Swaps in an antibody Fv against a putative Se/S carrier protein-like domain-containing protein

Target, from Fermentibacteria bacterium: MADHLYMIFKSMTHVLSAERTARKSGIFCRMVPIPREISTDCGMCISVKTQDGPAFLDAVKEKGLEPERVEEHEGSGPKSRCYYS

Starting Fv, with heavy (HC) and light (LC) chains each numbered sequentially: VH: EVQLVESGPGLVKPSETLSLTCTVSRFSISSHFWTWIRQPPGKGLEWIGGIYYNGATDYSSWAKSRVTISVDTSKNQFSLKLSSVTAADTAVYYCARLYYDPEELVLYFDLWGQGTLVTVSS VL: DIQMTQSPSSLSASVGDRVTITCQSIKSPKILFLGWYQQKPGKAPKLLIYETDKLESGVPSRFSGSGSGTDFTLTISSLQPEDFATYYCAGLDSSSNDVTFGQGTKVEIK

The predicted pose of the binder on its target:
Amino acid sequence: MADHLYMIFKSMTHVLSAERTARKSGIFCRMVPIPREISTDCGMCISVKTQDGPAFLDAVKEKGLEPERVEEHEGSGPKSRCYYS
Amino acid sequence: EVQLVESGPGLVKPSETLSLTCTVSRFSISSHFWTWIRQPPGKGLEWIGGIYYNGATDYSSWAKSRVTISVDTSKNQFSLKLSSVTAADTAVYYCARLYYDPEELVLYFDLWGQGTLVTVSS
Amino acid sequence: DIQMTQSPSSLSASVGDRVTITCQSIKSPKILFLGWYQQKPGKAPKLLIYETDKLESGVPSRFSGSGSGTDFTLTISSLQPEDFATYYCAGLDSSSNDVTFGQGTKVEIK
Repeated sequence: MADHLYMIFKSMTHVLSAERTARKSGIFCRMVPIPREISTDCGMCISVKTQDGPAFLDAVKEKGLEPERVEEHEGSGPKSRCYYS
Repeated sequence: EVQLVESGPGLVKPSETLSLTCTVSRFSISSHFWTWIRQPPGKGLEWIGGIYYNGATDYSSWAKSRVTISVDTSKNQFSLKLSSVTAADTAVYYCARLYYDPEELVLYFDLWGQGTLVTVSS
Repeated sequence: DIQMTQSPSSLSASVGDRVTITCQSIKSPKILFLGWYQQKPGKAPKLLIYETDKLESGVPSRFSGSGSGTDFTLTISSLQPEDFATYYCAGLDSSSNDVTFGQGTKVEIK
């Protein structure tokens, strides 16, 4: 089973809102680059441990937020990042 | 002291593209969300959209079809292009920093440019 | 369209008056990151209050904010001459996820 879930939202304001909402509910998560195998464009998403996925989704749904995709990923995957200069 | 300054033509003809640049001084645009907000004369504030330093963007619902926001980190600048303008696009255009702190869980517009009036007229 | 309605749209008050301005979401079940901004004629807006009730550095304590969900209030406990301005609420609309401003409340001297 994958270590983490990537929560893909449609915009930066959705990502910011989702991170705030989850953290206020006591759910650990991080804004990270969308993995290159998922998107050809540079963007950001939310990484959360797989065990916290249901709680994360419940918390953000309560605020009217819903990811457009949820992807499983190994937390140490070397090709799952967007490069920054 | 961090400063934001809007620049660009003050007069744009209908159907053409409005183009503005915001220059940020004394702070790197390598963090936070950098936004455009407009205010038609005598009216309220209207959010257009913004850009994160890595090129990630967000646009208000009305702006998606006509607006492009871009960033040039080497010049510490970000830009607005609004296509197919009409008289309804006449406004004072502000650039602003949308400050984000994930540890404090806050998001607010803390720094604003002075604004630049753009008039759409033939 | 405006997603938040401020009340009143304008008011007249005297120095020393207590002023209350409200901001209410029309469609969204919740507004996130609610802040209050002051704008004087010919000037850019200035942050007063962030996260509903937290004062920005250098803002006088006569300003206070409260509220949650869809209903928020800015209070000026004792109006001063420099407080005559237009006030805006702003936040992230949870249903559209757009940043949105209220239409503004103009506070004028009586």

All structures and outcomes here were predicted by computation, and none was measured.

Round 1 tried HC D58L/L105K and scored far below the starting design. HC Asp58, in CDR-H2, had hydrogen-bonded to target Ser11 and Thr13, which leucine's side chain cannot do. HC Leu105, in CDR-H3, had rested against target Arg20, Arg23 and Lys24, where lysine risked repulsion. The variant could not be placed reliably, and either swap may have been responsible.

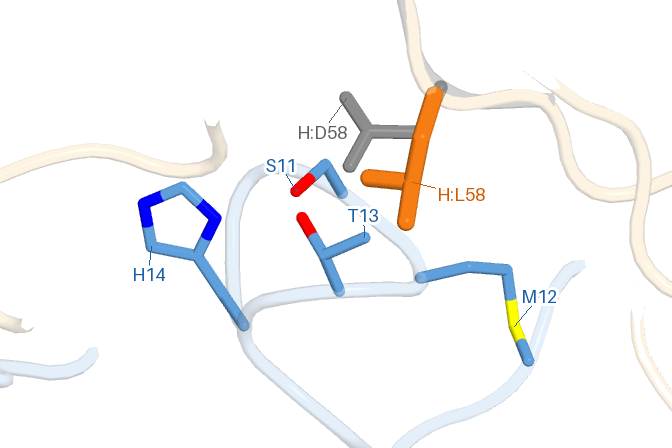
HC D58L overlaid on the earlier pose near target Ser11, Met12, Thr13 and His14, with the old side chain gray, the new one orange and target residues blue. Each close-up shows one of several predicted models, with close polar atoms joined by dashes; some don't hold up in repeat predictions, and the text doesn't count them.

Round 2, HC Y52W/D58Q with LC F33S/L92Q, also scored far below the start. It enlarged the CDR-H2 ring against target Met12 and Met31 and removed the charge at HC 58. It also put polar groups where LC Phe33 (CDR-L1) had met target Arg20 and LC Leu92 (CDR-L3) had met target Thr13 and Ser17. No dependable pose emerged to separate these effects.

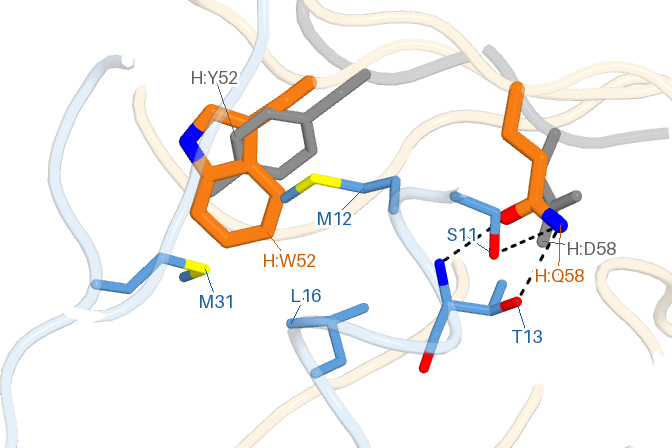
HC Y52W/D58Q near target Ser11, Met12, Thr13, Leu16 and Met31.

In round 3, HC Y100F scored below the start. HC Tyr100, in CDR-H3, had lain against target Leu16 and hydrogen-bonded to target Glu19. Phenylalanine lacks the hydroxyl, so a ring without a polar group seemed a poor fit here, although the variant's pose was uncertain.

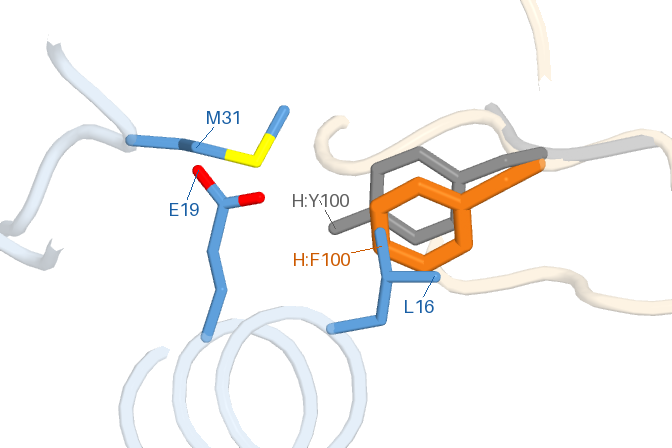
HC Y100F overlaid on the earlier pose near target Leu16, Glu19 and Met31.

Round 4 paired HC Y52F with LC F33V and came in below the start. HC Phe52 kept target Met12 and Met31 and added Met44, but the smaller LC Val33 lost target Arg20. The pose moved, and LC Leu32 left target Ser17. Losing the LC ring was a plausible cause, though not an isolated one.

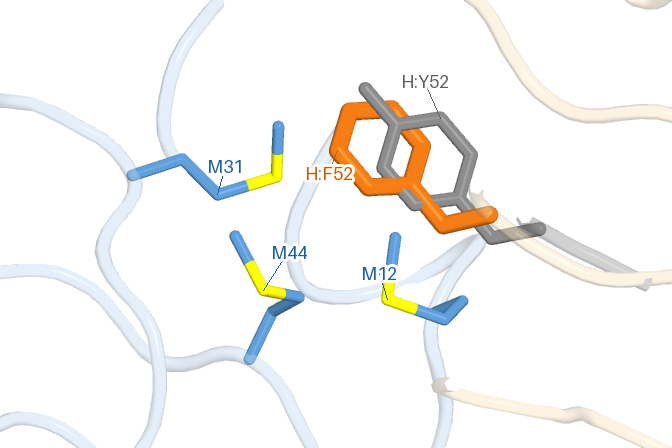
HC Y52F beside target Met12, Met31 and Met44.

Round 5, HC Y100D with LC L92S, scored above the start and became the best design so far. HC Asp100 gave up the tyrosine's contacts and formed a salt bridge and a backbone hydrogen bond with target Arg20, perhaps outweighing its closeness to negatively charged target Glu19. LC Ser92 traded nonpolar contact for a hydrogen bond to target Thr13. Elsewhere, HC Trp47 lost target Thr13, while LC Lys30 gained a hydrogen bond to the backbone of target Glu62. Both swaps were carried forward.

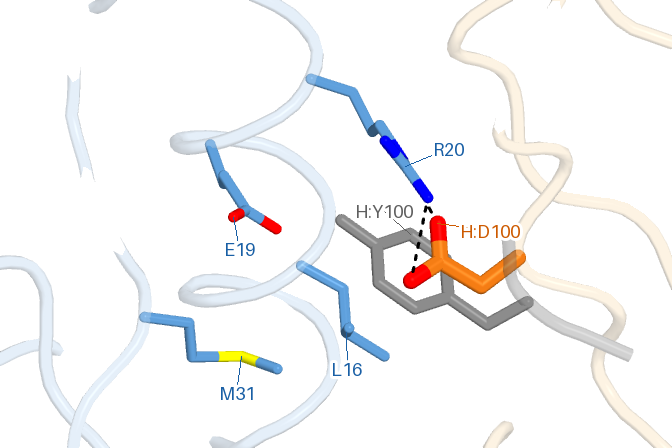
HC Y100D among target Leu16, Glu19, Arg20 and Met31.

Round 6 combined HC F33I/D58R with LC F33Y/S95D and scored far below the best design so far. HC Phe33, in CDR-H1, had covered target Met12, Thr13 and Leu16, while HC Asp58 had bonded to the backbone of target Met12 and Thr13. Arginine cannot accept those bonds as aspartate does. The LC swaps altered residues touching target Thr13 and Lys10. With the pose unresolved, the cause stayed open.

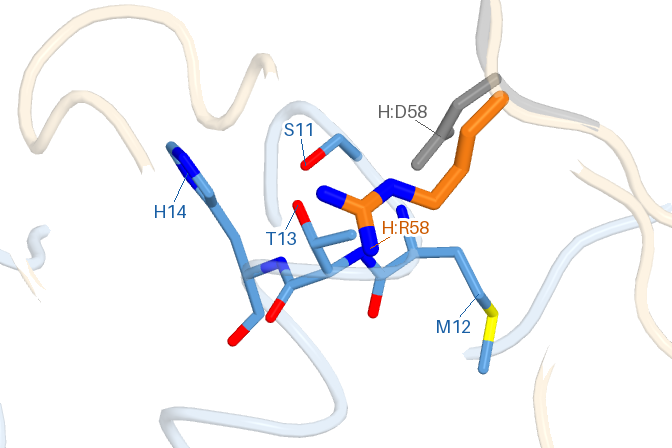
HC D58R overlaid on the earlier pose near target Ser11, Met12, Thr13 and His14.

HC L98F/D101E/L105E with LC L32N, in round 7, scored far below the best design so far. HC Leu98 and Asp101 had only grazed the target, but HC Leu105 had lain along target Arg20, Arg23 and Lys24, and LC Leu32 against target Ser17, Lys63 and Leu65. Making both leucines polar may have cost useful nonpolar contact, although no trustworthy pose was available to show it.

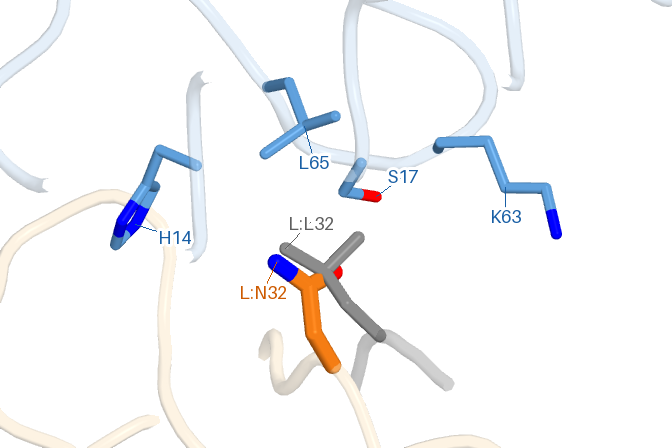
LC L32N near target His14, Ser17, Lys63 and Leu65.

Round 8 made HC L105G with LC L32I and landed far below the best design so far. HC Gly105 only brushed target Arg20 and Lys24. LC Ile32 kept target Ser17 and Leu65 but exchanged Lys63 for His14. HC Glu103 gained a salt bridge to target Arg23, while LC Glu51 lost one to target Lys63. The result fitted a need for leucine's reach at one or both positions.

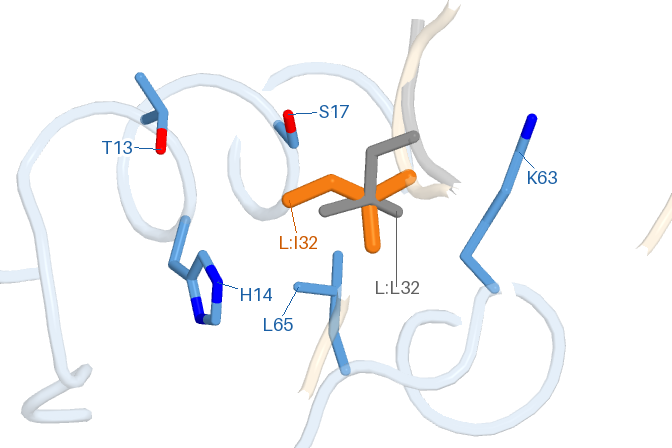
LC L32I near target Thr13, His14, Ser17, Lys63 and Leu65.

In round 9, HC D100Y with LC N97D scored below the best design so far. The restored tyrosine recovered target Leu16 and Glu19 but gave up the aspartate's bridge to target Arg20, which LC Glu51 now paired with. LC Asp97, in CDR-L3, leaned on target Lys10, and both HC Phe33 and LC Phe33 lost target Thr13. This was consistent with a preference for aspartate at HC 100, without isolating it.

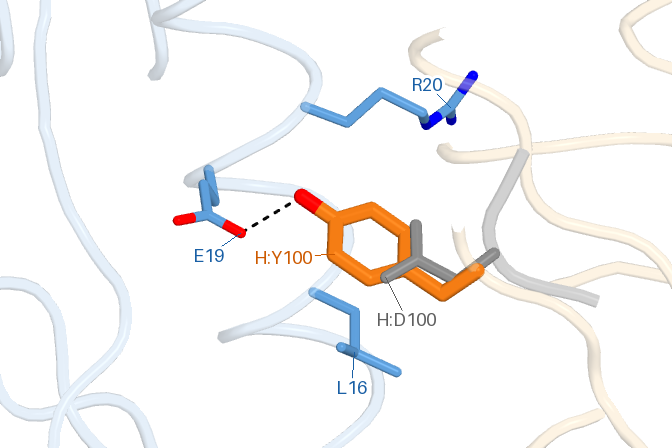
HC D100Y beside target Leu16, Glu19 and Arg20.

Round 10 brought HC H32N with LC S92L/N97G/V99I and scored above the best design so far, so all four were kept. LC Gly97 made backbone hydrogen bonds to target Thr13 and His14, where asparagine had only skimmed target Lys10 and Ser11. Lacking a side chain may have let the loop sit closer. LC Leu92 and Ile99 both pressed against target Thr13, which also regained HC Trp47 and a hydrogen bond from HC Asp58. HC 32 had no consistent contact before or after. No single swap could be credited.

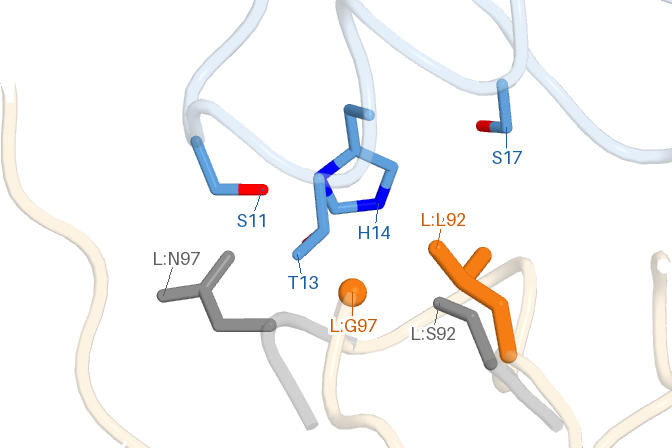
LC S92L/N97G near target Ser11, Thr13, His14 and Ser17, with the old binder overlaid on the new pose.

Round 11, LC L92I alone, scored above the best design so far and was carried forward. Isoleucine stayed against target Thr13, but both it and HC Leu107 lost target Ser17. The contacts did not explain the gain, though a side chain branched nearer the backbone may have fitted the loop better.

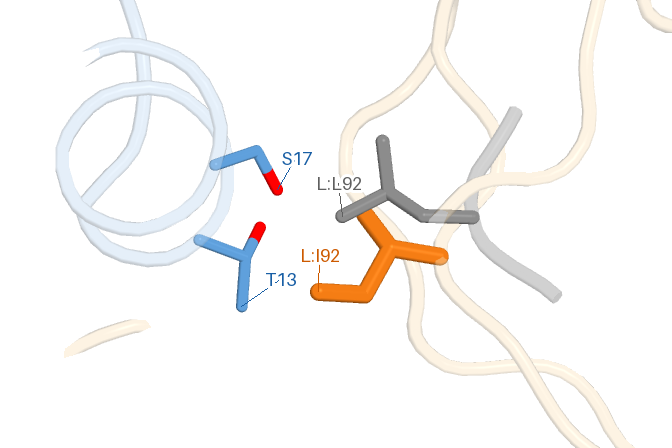
LC L92I beside target Thr13 and Ser17.

LC S96N, in round 12, scored about level with the best design so far and was not kept. Both serine and asparagine made only glancing contact with target His14, suggesting a tolerant position, even though neighboring LC Ser95 lost its backbone hydrogen bond to that histidine.

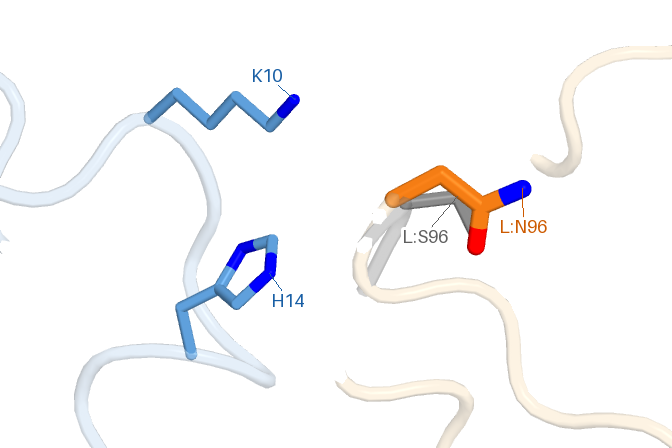
LC S96N near target Lys10 and His14.

Round 13 tried HC Y52N with LC G97A and fell below the best design so far. HC Tyr52 had spanned target Met12, Leu16, Met31 and Met44, a nonpolar patch that the small, polar asparagine hardly reached. LC Ala97 touched target Lys10 and His14 and kept the backbone bond to target Thr13, but lost the one to His14. Either change could have contributed.

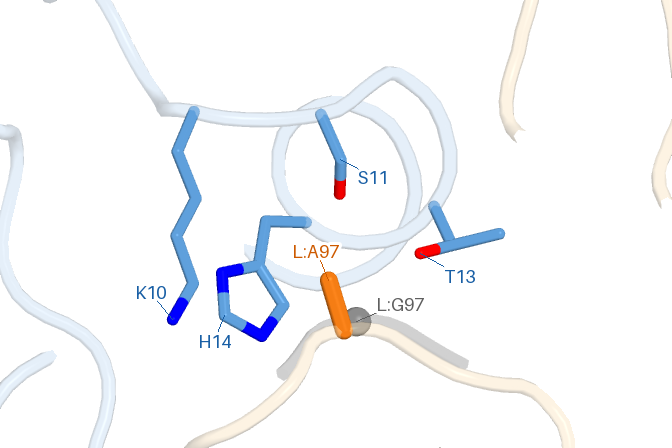
LC G97A near target Lys10, Ser11, Thr13 and His14.

In round 14, HC D58Y/P102Q scored below the best design so far. HC Tyr58 retained only contact with target Ser11, dropping the aspartate's hydrogen bonds to target Met12 and Thr13, and LC Ile92 lost Thr13 too. HC Gln102 kept the proline's backbone bond to target Arg23 and added a side-chain bond, so the losses around Thr13 were the likelier cause.

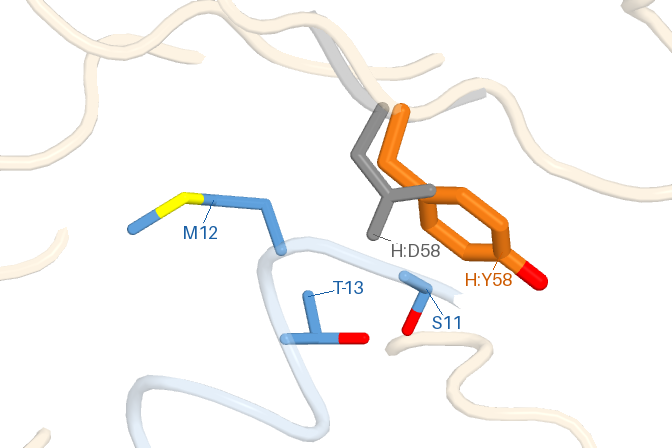
HC D58Y beside target Ser11, Met12 and Thr13.

Round 15, HC N54A, scored about the same as the best design so far, which stayed in place. The CDR-H2 asparagine had rested on target Met44, whereas alanine only grazed target Cys82 and Tyr84. That Met44 contact apparently contributed little.

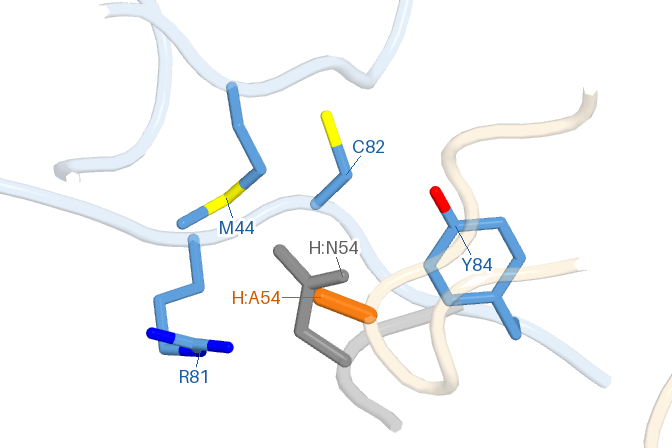
HC N54A near target Met44, Arg81, Cys82 and Tyr84.

Round 16 joined HC N54Y/L105T/L107V to LC D98F and scored far below the best design so far. HC Tyr54 added target Pro33 and Arg81, and LC 98 remained marginal. In CDR-H3, however, HC Thr105 touched only target Lys24, HC Val107 lost target Leu16 and most of its contact with Arg20, and HC Pro102 lost its bond to target Arg23. Shorter side chains probably left this helix poorly covered.

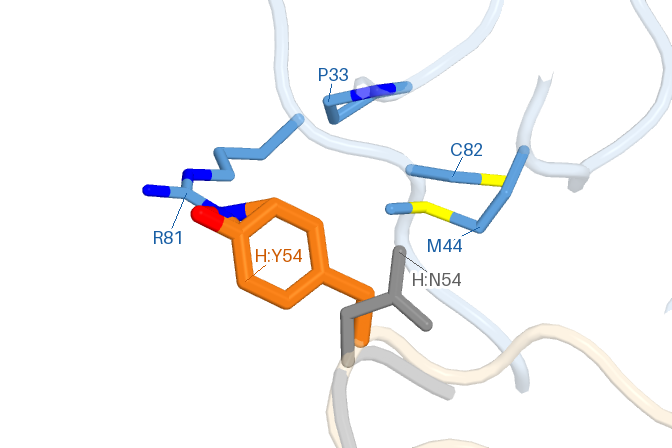
HC N54Y near target Pro33, Met44, Arg81 and Cys82.

HC Y52F with LC K30G/L32F/G97D made up round 17, which scored far below the best design so far. HC Phe52 kept the methionines but lost target Leu16. LC Gly30 gave up target Glu62 and Lys63, while LC Phe32 preserved the leucine's contacts. LC Asp97 touched target Ser11 but lost the backbone bond to target His14. The small losses may have added up.

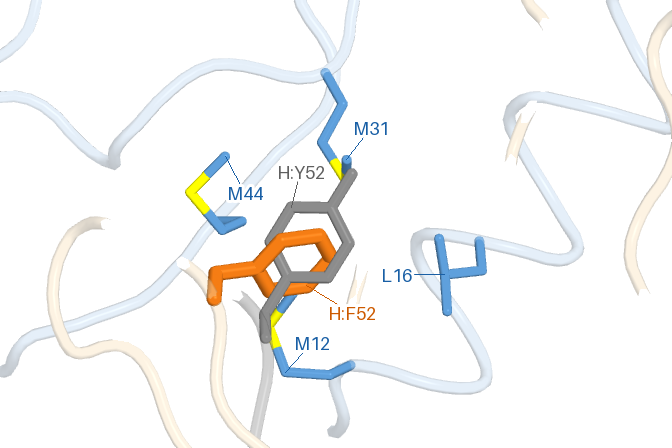
HC Y52F beside target Met12, Leu16, Met31 and Met44.

Round 18, HC N54W with LC K30R/F33L/S94L, scored below the best design so far. HC Trp54 reached target Pro33 and Arg81, and LC Leu94 met target Leu65 in place of Gly64. LC Arg30 and Leu33 made no lasting contact, however, and target Arg20 lost LC Phe33, HC Leu105 and its bridge to HC Asp100. Uncovering that arginine may have outweighed the gains at the edges.

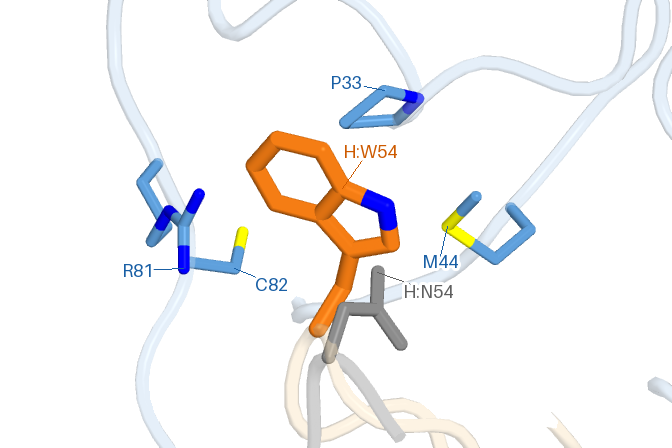
HC N54W near target Pro33, Met44, Arg81 and Cys82.

The overall best was the round 11 design, carrying HC H32N/Y100D and LC L92I/N97G/V99I. It scored far above the start, with a confidently predicted interface.

Final sequence: VH: EVQLVESGPGLVKPSETLSLTCTVSRFSISSNFWTWIRQPPGKGLEWIGGIYYNGATDYSSWAKSRVTISVDTSKNQFSLKLSSVTAADTAVYYCARLYDDPEELVLYFDLWGQGTLVTVSS VL: DIQMTQSPSSLSASVGDRVTITCQSIKSPKILFLGWYQQKPGKAPKLLIYETDKLESGVPSRFSGSGSGTDFTLTISSLQPEDFATYYCAGIDSSSGDITFGQGTKVEIK

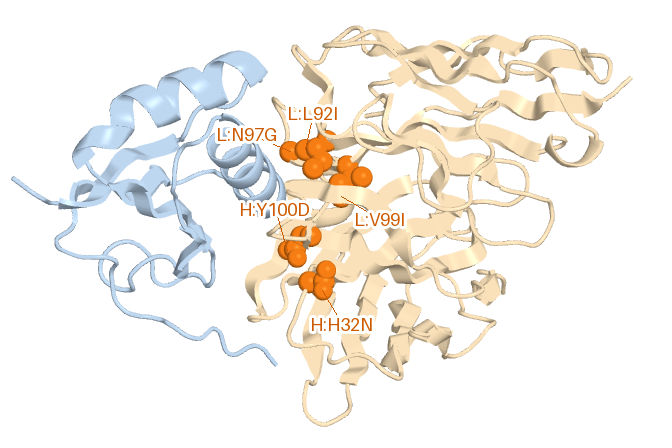
The whole final complex, with the target pale blue, the binder pale orange and side chains that differ from the start as orange spheres.

The predictions favored close cover of the target helix running from Met12 to Lys24. Around target Thr13 and His14, that meant aspartate at HC 58 for hydrogen bonds, glycine at LC 97 for backbone contact, and nonpolar side chains at HC 47, LC 92 and LC 99. Only the preference for isoleucine over leucine at LC 92 was an improvement traced to a single swap. The patch of target Met12, Leu16 and the nearby methionines suited the rings of HC Phe33 and Tyr52. The basic stretch of target Arg20, Arg23 and Lys24 took acidic partners, HC Asp100 and LC Glu51, together with nonpolar cover from HC Leu105, HC Leu107 and LC Phe33. LC Lys30 and Leu32 held the edge at target Glu62, Lys63 and Leu65.

The predictions disfavored designs that replaced HC Asp58, shrank or charged HC Leu105, removed the ring at LC 33 or added a side chain back at LC 97, although those swaps always came with others. HC 54 and LC 96 tolerated small swaps without benefit, and extra bulk at HC 54 did not rescue designs that had lost contact along the helix.